# Nanobody variants against a cyanobacterial FeS cluster biogenesis protein

The target was an FeS cluster biogenesis domain-containing protein from Cyanophyceae.

Target sequence: MIQLTSAAYQEINRLRIRANQPSALCRLDLQPSSCAQWSYLLSLDTVVAEDDEAYCYEGDQGCELRLLVKRDRLDYIRNLKIDFSEDLMGGAFRFDNPLATESCRCGYAFAIR

Starting nanobody, numbered sequentially along the chain: ELQLVESGGGLVQAGGSLTVSCAASGDLSSAYAVGWSRQAPGKERELVAEIIGRYFLNYADTVKGRFTISRDNAKNTLYLQMNSLKPEDTAMYYCAAEELLPSSGPSTHWGQGTQVTVSG

Backbone model:
């Protein structure tokens, strides 16, 4: 199960509204990283594919945000926690991956060895 | 204060490609979000593509699969690669950077724009 904190939920929702896509799905993907094996990539999407796993996050009216992840990526990120913080140096999403054996100092890239 | 200057616009044939660039006077990596918006005559400005932090990418539905946003931190420059251009892509293209300030919330800085014209 991928966790999305309330702070991360609120920031994704702000980004959906900013993009004039208030009902968009959020896609989490992995891309090759220069500092580690993988880095996290979030994006807005409108299409669910048959190889997607969907996680529902509730707001006031039931499921208000869906997070999509390709099923073949779940072995790298199962039980990932996505947070958002604006304490230092402005705002940033934070990724806590229990499966990672290495993480870059930036917090946005990881490896499983 | 972040200053943004776009370049690389021009006239291109439908189906063609073009790259527009945005040079920043300040550290572009310190902005919360950077991106491209466009405005066609008689229309409202619309978001085209943006990078938020290093890990959130967003594209307008009308450009997905055709446009690619990228950033070169060493050159302090934001790019938009536009492929398979259509006459509907004709617009003034603006570079933007958003700062997310704790006391005042989001603040957006805009460039002056670069014209892209797609002849069909």
């Amino acid at each position: 199960m991928i966790q999305l904190t309330s702070a991360a939920y609120q920031e994704i929702n702000r980004l959906r509204i900013r993009a004039n896509q208030p009902s968009a799905l959020c896609r989490l993907d992995l891309q090759p990283s220069s500092c580690a094996q993988w880095s996290y990539l979030l994006s807005l999407d409108t299409v669910v594919a048959e190889d997607d796993e969907a996680y529902c996050y509730e707001g006031d009216q039931g499921c208000e945000l869906r997070l999509l992840v390709k099923r073949d990526r779940l072995d790298y990120i199962r039980n990932l926690k996505i947070d958002f913080s604006e304490d230092l140096m402005g705002g940033a999403f934070r990724f806590d991956n229990p499966l990672a054996t290495e993480s870059c100092r930036c917090g946005y890239a990881f490896a499983i060895r | 204060e972040l200053q943004l200057v776009e370049s690389g616009g021009g006239l291109v044939q439908a189906g063609g490609s073009l790259t527009v660039s945005c040079a920043a006077s300040g550290d572009l990596s310190s902005a919360y979000a950077v991106g491209w918006s466009r405005q066609a005559p008689g229309k409202e400005r619309e978001l085209v593509a943006e990078i938020i932090g290093r890990y959130f990418l967003n594209y307008a539905d009308t450009v997905k699969g055709r446009f690619t946003i990228s950033r070169d931190n060493a050159k302090n420059t934001l790019y938009l690669q536009m492929n398979s251009l259509k006459p509907e892509d004709t617009a003034m293209y603006y570079c933007a950077a958003e700062e997310l300030l704790p006391s005042s919330g989001p603040s957006t800085h805009w460039g002056q724009g670069t014209q892209v014209t797609v002849s069909g």

All structures and binding effects here are computed estimates that only experiments could confirm.

## Tyrosine in place of Phe56, isoleucine in place of Pro106

The binder's Phe56, in CDR2, nestled against target Leu15, Leu42, Ser43 and Leu44, while Pro106, in CDR3, grazed target Arg14. Binding-wise, this candidate was predicted to be impaired. It could not be placed reliably, but tyrosine's hydroxyl may suit that leucine-rich patch poorly.

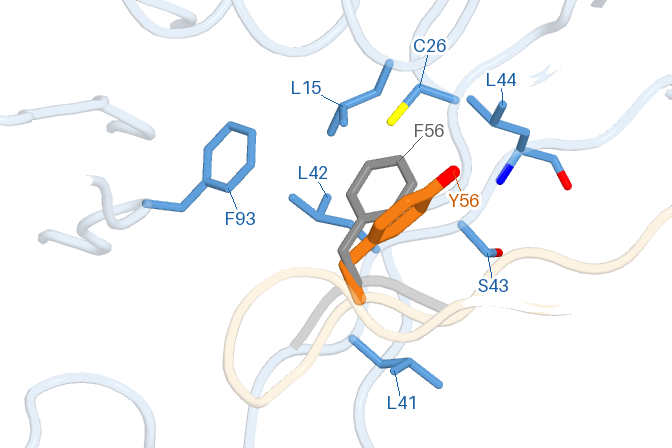
Tyrosine (orange) in place of Phe56 (gray), overlaid on the parent pose near target Leu15, Leu42 and Leu44 (blue). These views use one predicted model apiece and draw its polar contacts as dashes; the text goes by what most predictions agree on, which may be fewer bonds.

## Phenylalanine in place of Tyr32, glutamine in place of Glu98, aspartate in place of Pro106

Tyr32 (CDR1) hydrogen-bonded to target Glu11, Glu98 (CDR3) formed salt bridges with target Arg14 and Arg18, and Pro106 was peripheral. Predicted recognition of the target was poorer. No dependable structure emerged, though losing a hydroxyl and a well-placed charge could explain the decline.

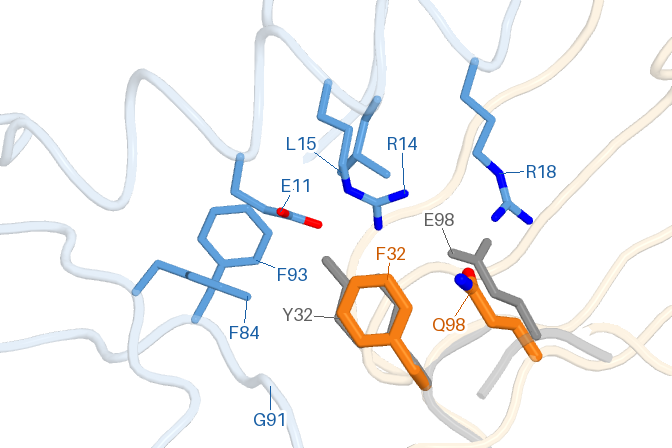
Phe32 and Gln98 overlaid on the parent pose, near target Glu11, Arg14 and Arg18.

## Isoleucine in place of Tyr32, glycine in place of Arg54

Tyr32 also leaned on target Phe84 and Gly91, and Arg54 (CDR2) on target Tyr108. Following these mutations, modelled binding weakened. The geometry was uncertain, but both replacements probably covered less surface.

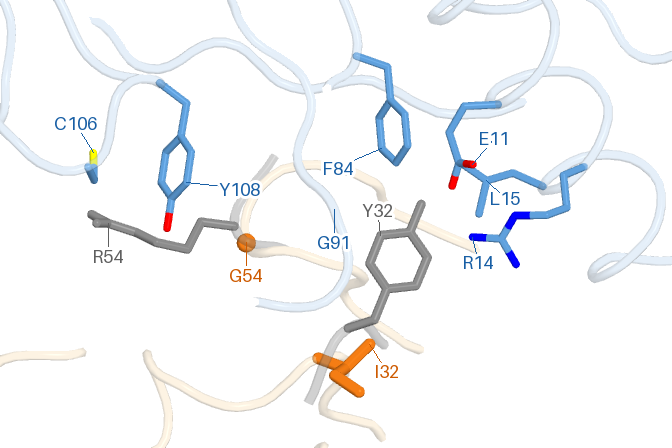
Ile32 and Gly54, with target Glu11, Phe84 and Tyr108.

## Glutamate in place of Ala33, asparagine in place of Tyr59, tryptophan in place of Leu100

Ala33 (CDR1) brushed target Arg18, Tyr59 (CDR2) target Gln21, and Leu100 (CDR3) target Arg14, Phe84, Gly90 and Gly91. Computed binding was impaired. Such light contacts did not explain the result, and the new arrangement was unclear.

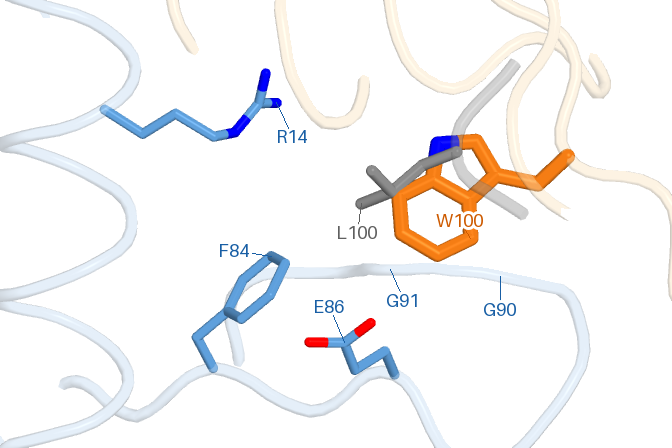
Trp100 overlaid on the parent pose, near target Phe84 and Gly91.

## Tyrosine in place of Glu50, methionine in place of Phe56

Glu50 (CDR2) formed a salt bridge with target Arg18, and Phe56 covered the target's leucine patch. Recognition was predicted to be poorer. No trustworthy model resulted, but losing either the charge pair or the rigid ring could be responsible.

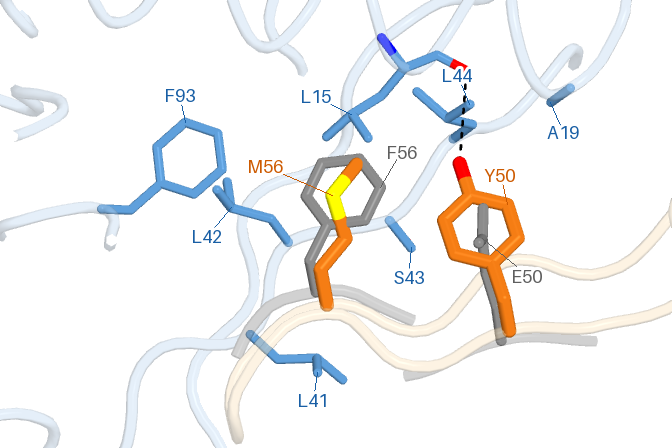
Met56 and Tyr50, with target Leu15, Ala19 and Leu44.

## Leucine in place of both Ile52 and Asn58

In CDR2, Ile52 touched target Leu15 and Asn58 touched target Leu44. Following these mutations, the complex showed improved predicted binding, and this candidate became the parent sequence.

Leu52 kept the old contact, Leu58 reached both target leucines, and binder Asp61 newly met target Gln21. A nonpolar residue at 58 plausibly suited this greasy surface better than an amide, although neither mutation was tested alone.

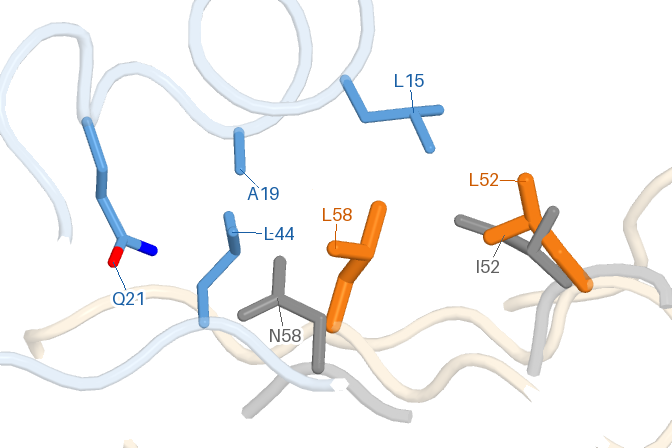
Leu52 and Leu58, with target Leu15 and Leu44.

## Aspartate in place of Tyr32, glycine in place of Tyr55, threonine in place of Glu98

Tyr55 (CDR2) lay against target Phe93, Phe95 and Tyr108 and hydrogen-bonded to the target backbone at Leu42 and Phe93. Tyr32 and Glu98 held the target's charged helix at Glu11, Arg14 and Arg18. Binding-wise, the candidate was predicted to be severely impaired. Its placement was unresolved, perhaps because aromatic and charged anchors disappeared together.

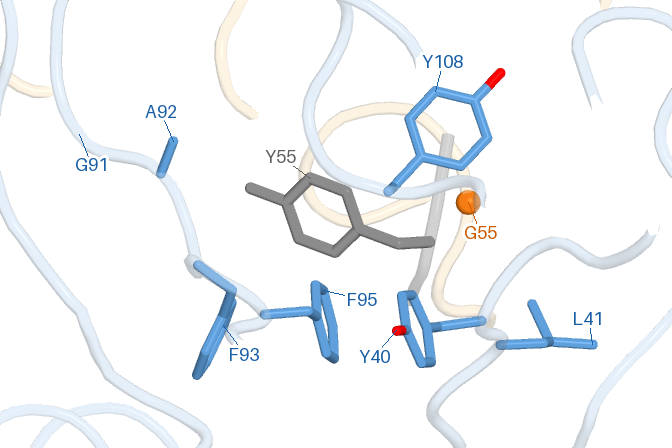
Gly55 overlaid on the parent pose, near target Phe93, Phe95 and Tyr108.

## Serine in place of Ala33, arginine in place of Tyr59, valine in place of Pro102

Ala33 skimmed target Arg18, Tyr59's backbone hydrogen-bonded to target Gln21, and Pro102 (CDR3) just reached target Glu86 and Asp87. Predicted recognition was better, making this the new parent sequence.

Ser33 and Arg59 preserved the old contacts, while Val102 settled against both acidic residues. Binder Leu52 gained target Phe93 and binder Phe56 gained target Ile12, though packing against target Leu41 and Gln21 was lost. Replacing proline may have let CDR3 fit more closely, but its contribution was not isolated.

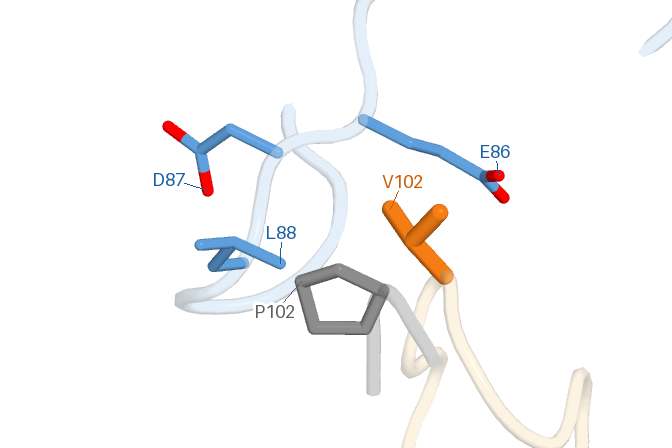
Val102, with target Glu86, Asp87 and Leu88.

## Asparagine in place of Tyr32, glycine in place of Tyr55, isoleucine in place of Leu57

Both tyrosines rested on target aromatics, and Leu57 (CDR2) paired backbone to backbone with target Leu42. Following these mutations, computed binding fell sharply. Without a reliable structure, the missing rings seemed likelier causes than the conservative change at 57.

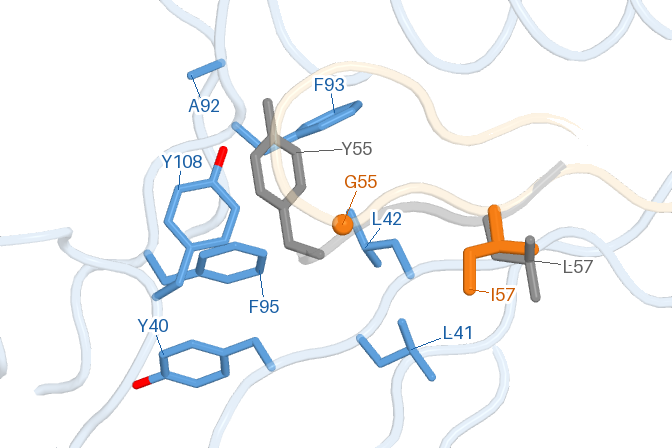
Gly55 and Ile57, with target Leu41, Leu42 and Phe93.

## Aspartate in place of Tyr32, glycine in place of Tyr55, serine in place of Phe56

These three rings covered target Phe84, Phe93 and the leucine patch. Predicted binding was greatly impaired. The model settled on no clear arrangement, but small or polar replacements would presumably leave those hydrophobic surfaces exposed.

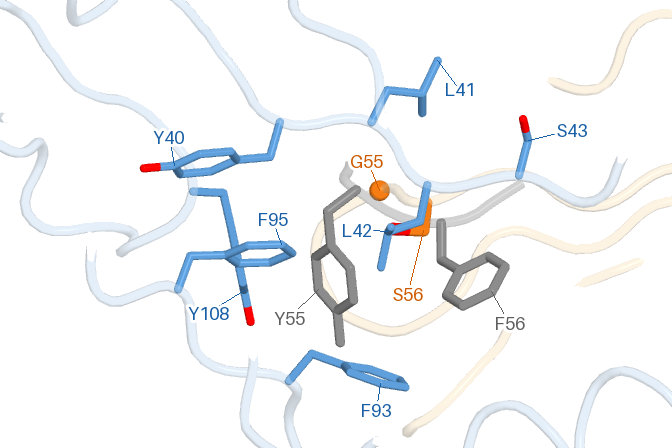
Gly55 and Ser56 overlaid on the parent pose, near target Leu42 and Phe93.

## Isoleucine in place of Leu52, proline in place of Val102

Leu52 contacted target Leu15 and Phe93, and Val102 contacted target Glu86 and Asp87. With both starting residues restored, modelled recognition was poorer. Ile52 kept only target Leu15 and Pro102 only target Asp87, so reduced packing at either site may have mattered.

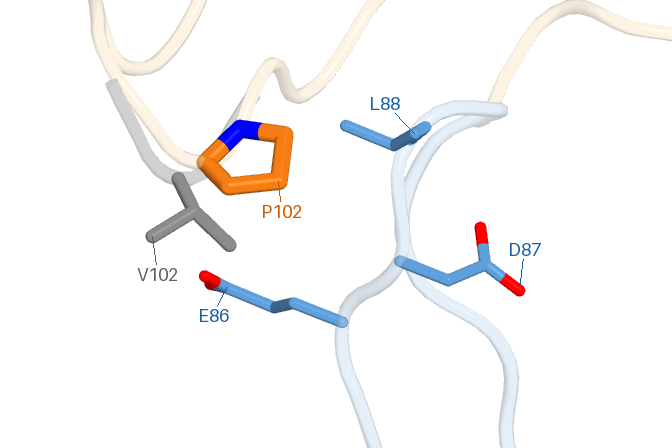
Pro102, with target Glu86 and Asp87.

## Arginine in place of Glu50, asparagine in place of Tyr55

Glu50 paired with target Arg18, and Tyr55 sat among target Phe93, Phe95 and Tyr108. Following these mutations, predicted binding was far weaker. No convincing complex emerged. Arginine would probably repel target Arg18, and asparagine would offer little of the ring's packing.

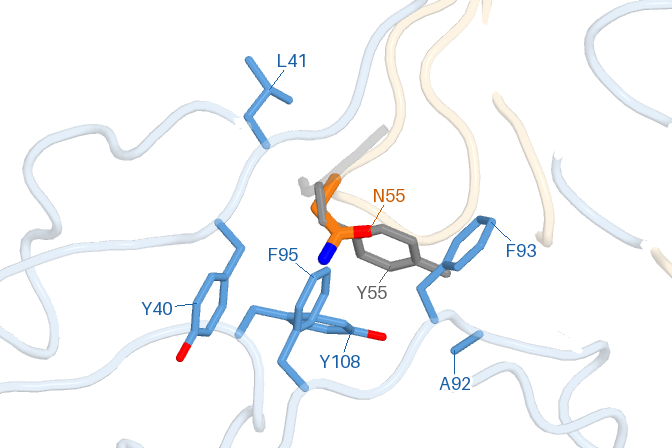
Asn55, with target Phe93, Phe95 and Tyr108.

## Isoleucine in place of Tyr55, tyrosine in place of Arg59, aspartate in place of Glu98

Tyr55 engaged the target's aromatic cluster, Arg59's backbone bonded to target Gln21, and Glu98 bridged target Arg14 and Arg18. Binding-wise, the prediction was much worse. New contacts were uncertain, but isoleucine may substitute poorly for a flat ring, and aspartate may lack glutamate's reach.

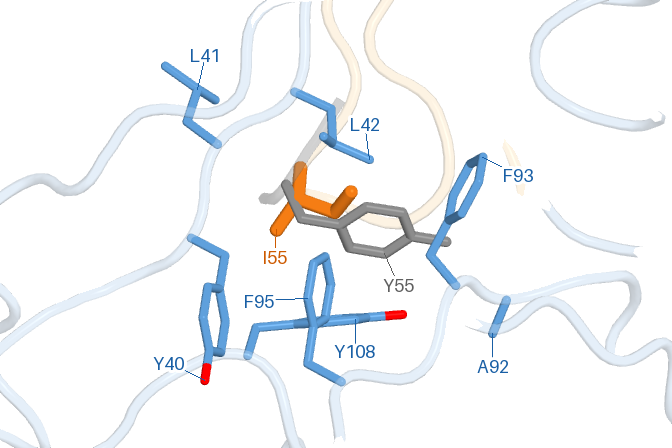
Ile55, with target Phe93, Phe95 and Tyr108.

## Glycine in place of Tyr55, serine in place of Phe56

These neighbors spanned the target's aromatic cluster and leucine patch. Computed recognition was far poorer. The candidate could not be positioned confidently even with Tyr32 intact, suggesting that the pair formed the interface's hydrophobic core.

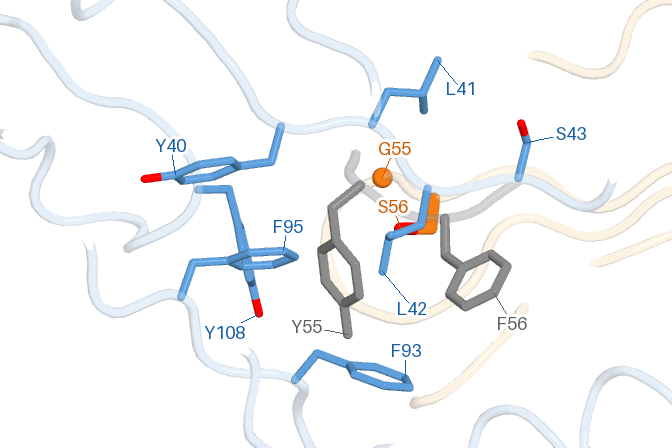
Gly55 and Ser56 overlaid on the parent pose, near target Leu42, Phe93 and Tyr108.

## Aspartate in place of Tyr32, tryptophan in place of Ser33, lysine in place of Val102

Tyr32 bonded to target Glu11, Ser33 grazed target Arg18, and Val102 rested on target Glu86 and Asp87. Following these mutations, modelled binding dropped steeply. The structure was unreliable, but aspartate might repel target Glu11, and tryptophan might crowd the helix.

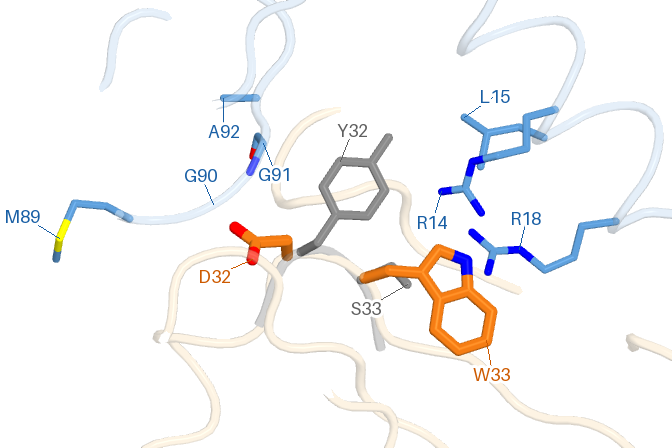
Asp32 and Trp33 overlaid on the parent pose, near target Arg14, Arg18 and Gly91.

## Isoleucine in place of Leu52, valine in place of Leu58

Leu52 touched target Leu15 and Phe93, and Leu58 touched target Leu15 and Leu44. Predicted binding was improved, and this candidate became the parent sequence.

Ile52 retained both partners, while Val58 kept only target Leu44. The contacts did not explain the gain, although β-branched residues may help hold an extended backbone in shape.

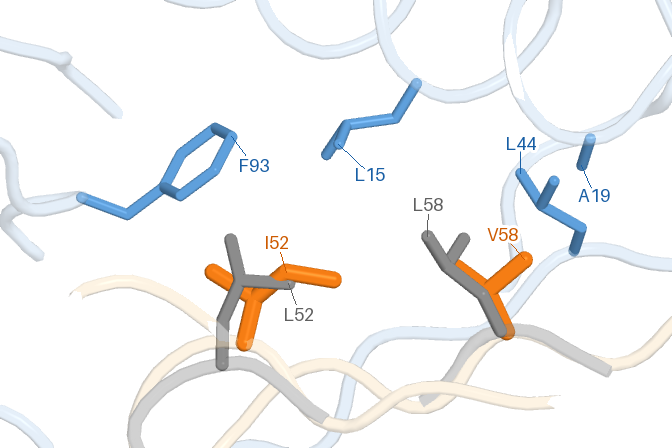
Ile52 and Val58, with target Leu15, Leu44 and Phe93.

## Glycine in place of Tyr55, proline in place of Leu100

Tyr55 occupied the target's aromatic cluster, and Leu100 now shared a backbone hydrogen bond with target Gly91. Recognition was predicted to be much poorer.

Gly55 only brushed target Leu41 and Leu42, and Pro100 scarcely reached target Met89. Binder Tyr32 switched its hydrogen bond from target Glu11 to Arg14 and left target Phe84. The missing ring and proline's lack of a backbone NH may both have shifted the interface.

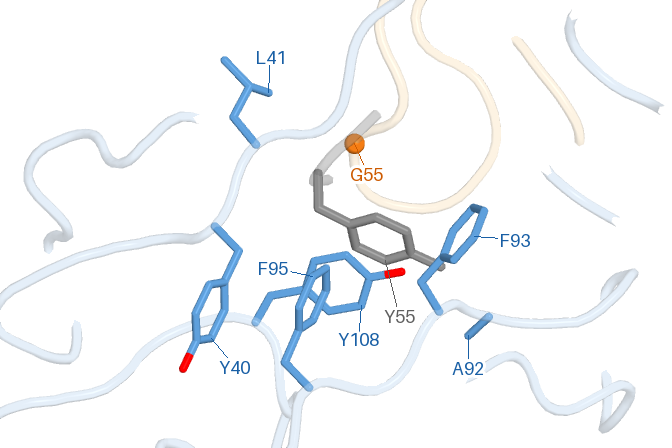
Gly55, with target Leu41, Phe93 and Tyr108.

## Alanine in place of Phe56, glycine in place of Leu57, lysine in place of Leu100

Phe56 covered the target's leucine patch, Ile12 and Phe93, while Leu57 and Leu100 made backbone bonds to target Leu42 and Gly91, respectively. Following these mutations, computed binding deteriorated greatly. No firm placement emerged, possibly because alanine left a cavity and glycine loosened the paired backbone.

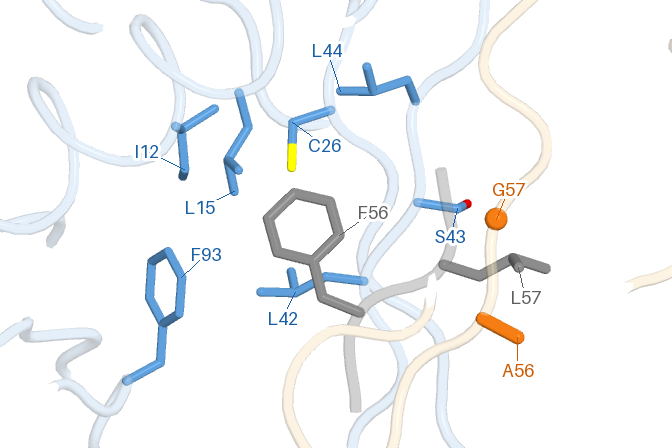
Ala56 and Gly57 overlaid on the parent pose, near target Leu15, Leu42 and Leu44.

## What this target wants from a binder

The best candidate carried Ser33, Val58, Arg59 and Val102, with position 52 back at isoleucine. Its predicted binding was far better than the start's, and its interface was modelled with moderate confidence.

Final sequence: ELQLVESGGGLVQAGGSLTVSCAASGDLSSAYSVGWSRQAPGKERELVAEIIGRYFLVRADTVKGRFTISRDNAKNTLYLQMNSLKPEDTAMYYCAAEELLVSSGPSTHWGQGTQVTVSG

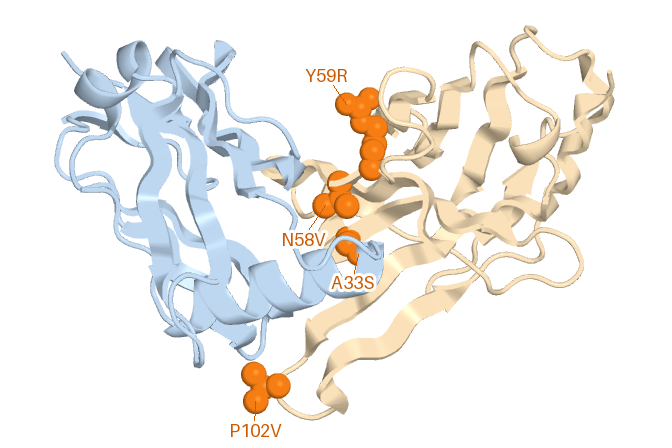
The final complex, with the target pale blue, the binder pale orange and side chains differing from the start as orange spheres.

The predictions favor an aromatic core in CDR2, with binder Tyr55 against target Phe93, Phe95 and Tyr108, and binder Phe56 on the leucine patch. They also favor keeping Glu50 and Glu98 opposite the target's helical arginines, Tyr32 bonded to target Glu11, and the backbone bonds to target Leu42 and Gly91. Around these anchors, medium-sized nonpolar side chains at binder positions 52, 58 and 102 fared best.

The predictions argue against shrinking the aromatic residues, neutralizing, reversing or shortening the glutamates, and putting glycine or proline where backbones pair. Because every candidate combined mutations, these preferences for individual positions remain inferences.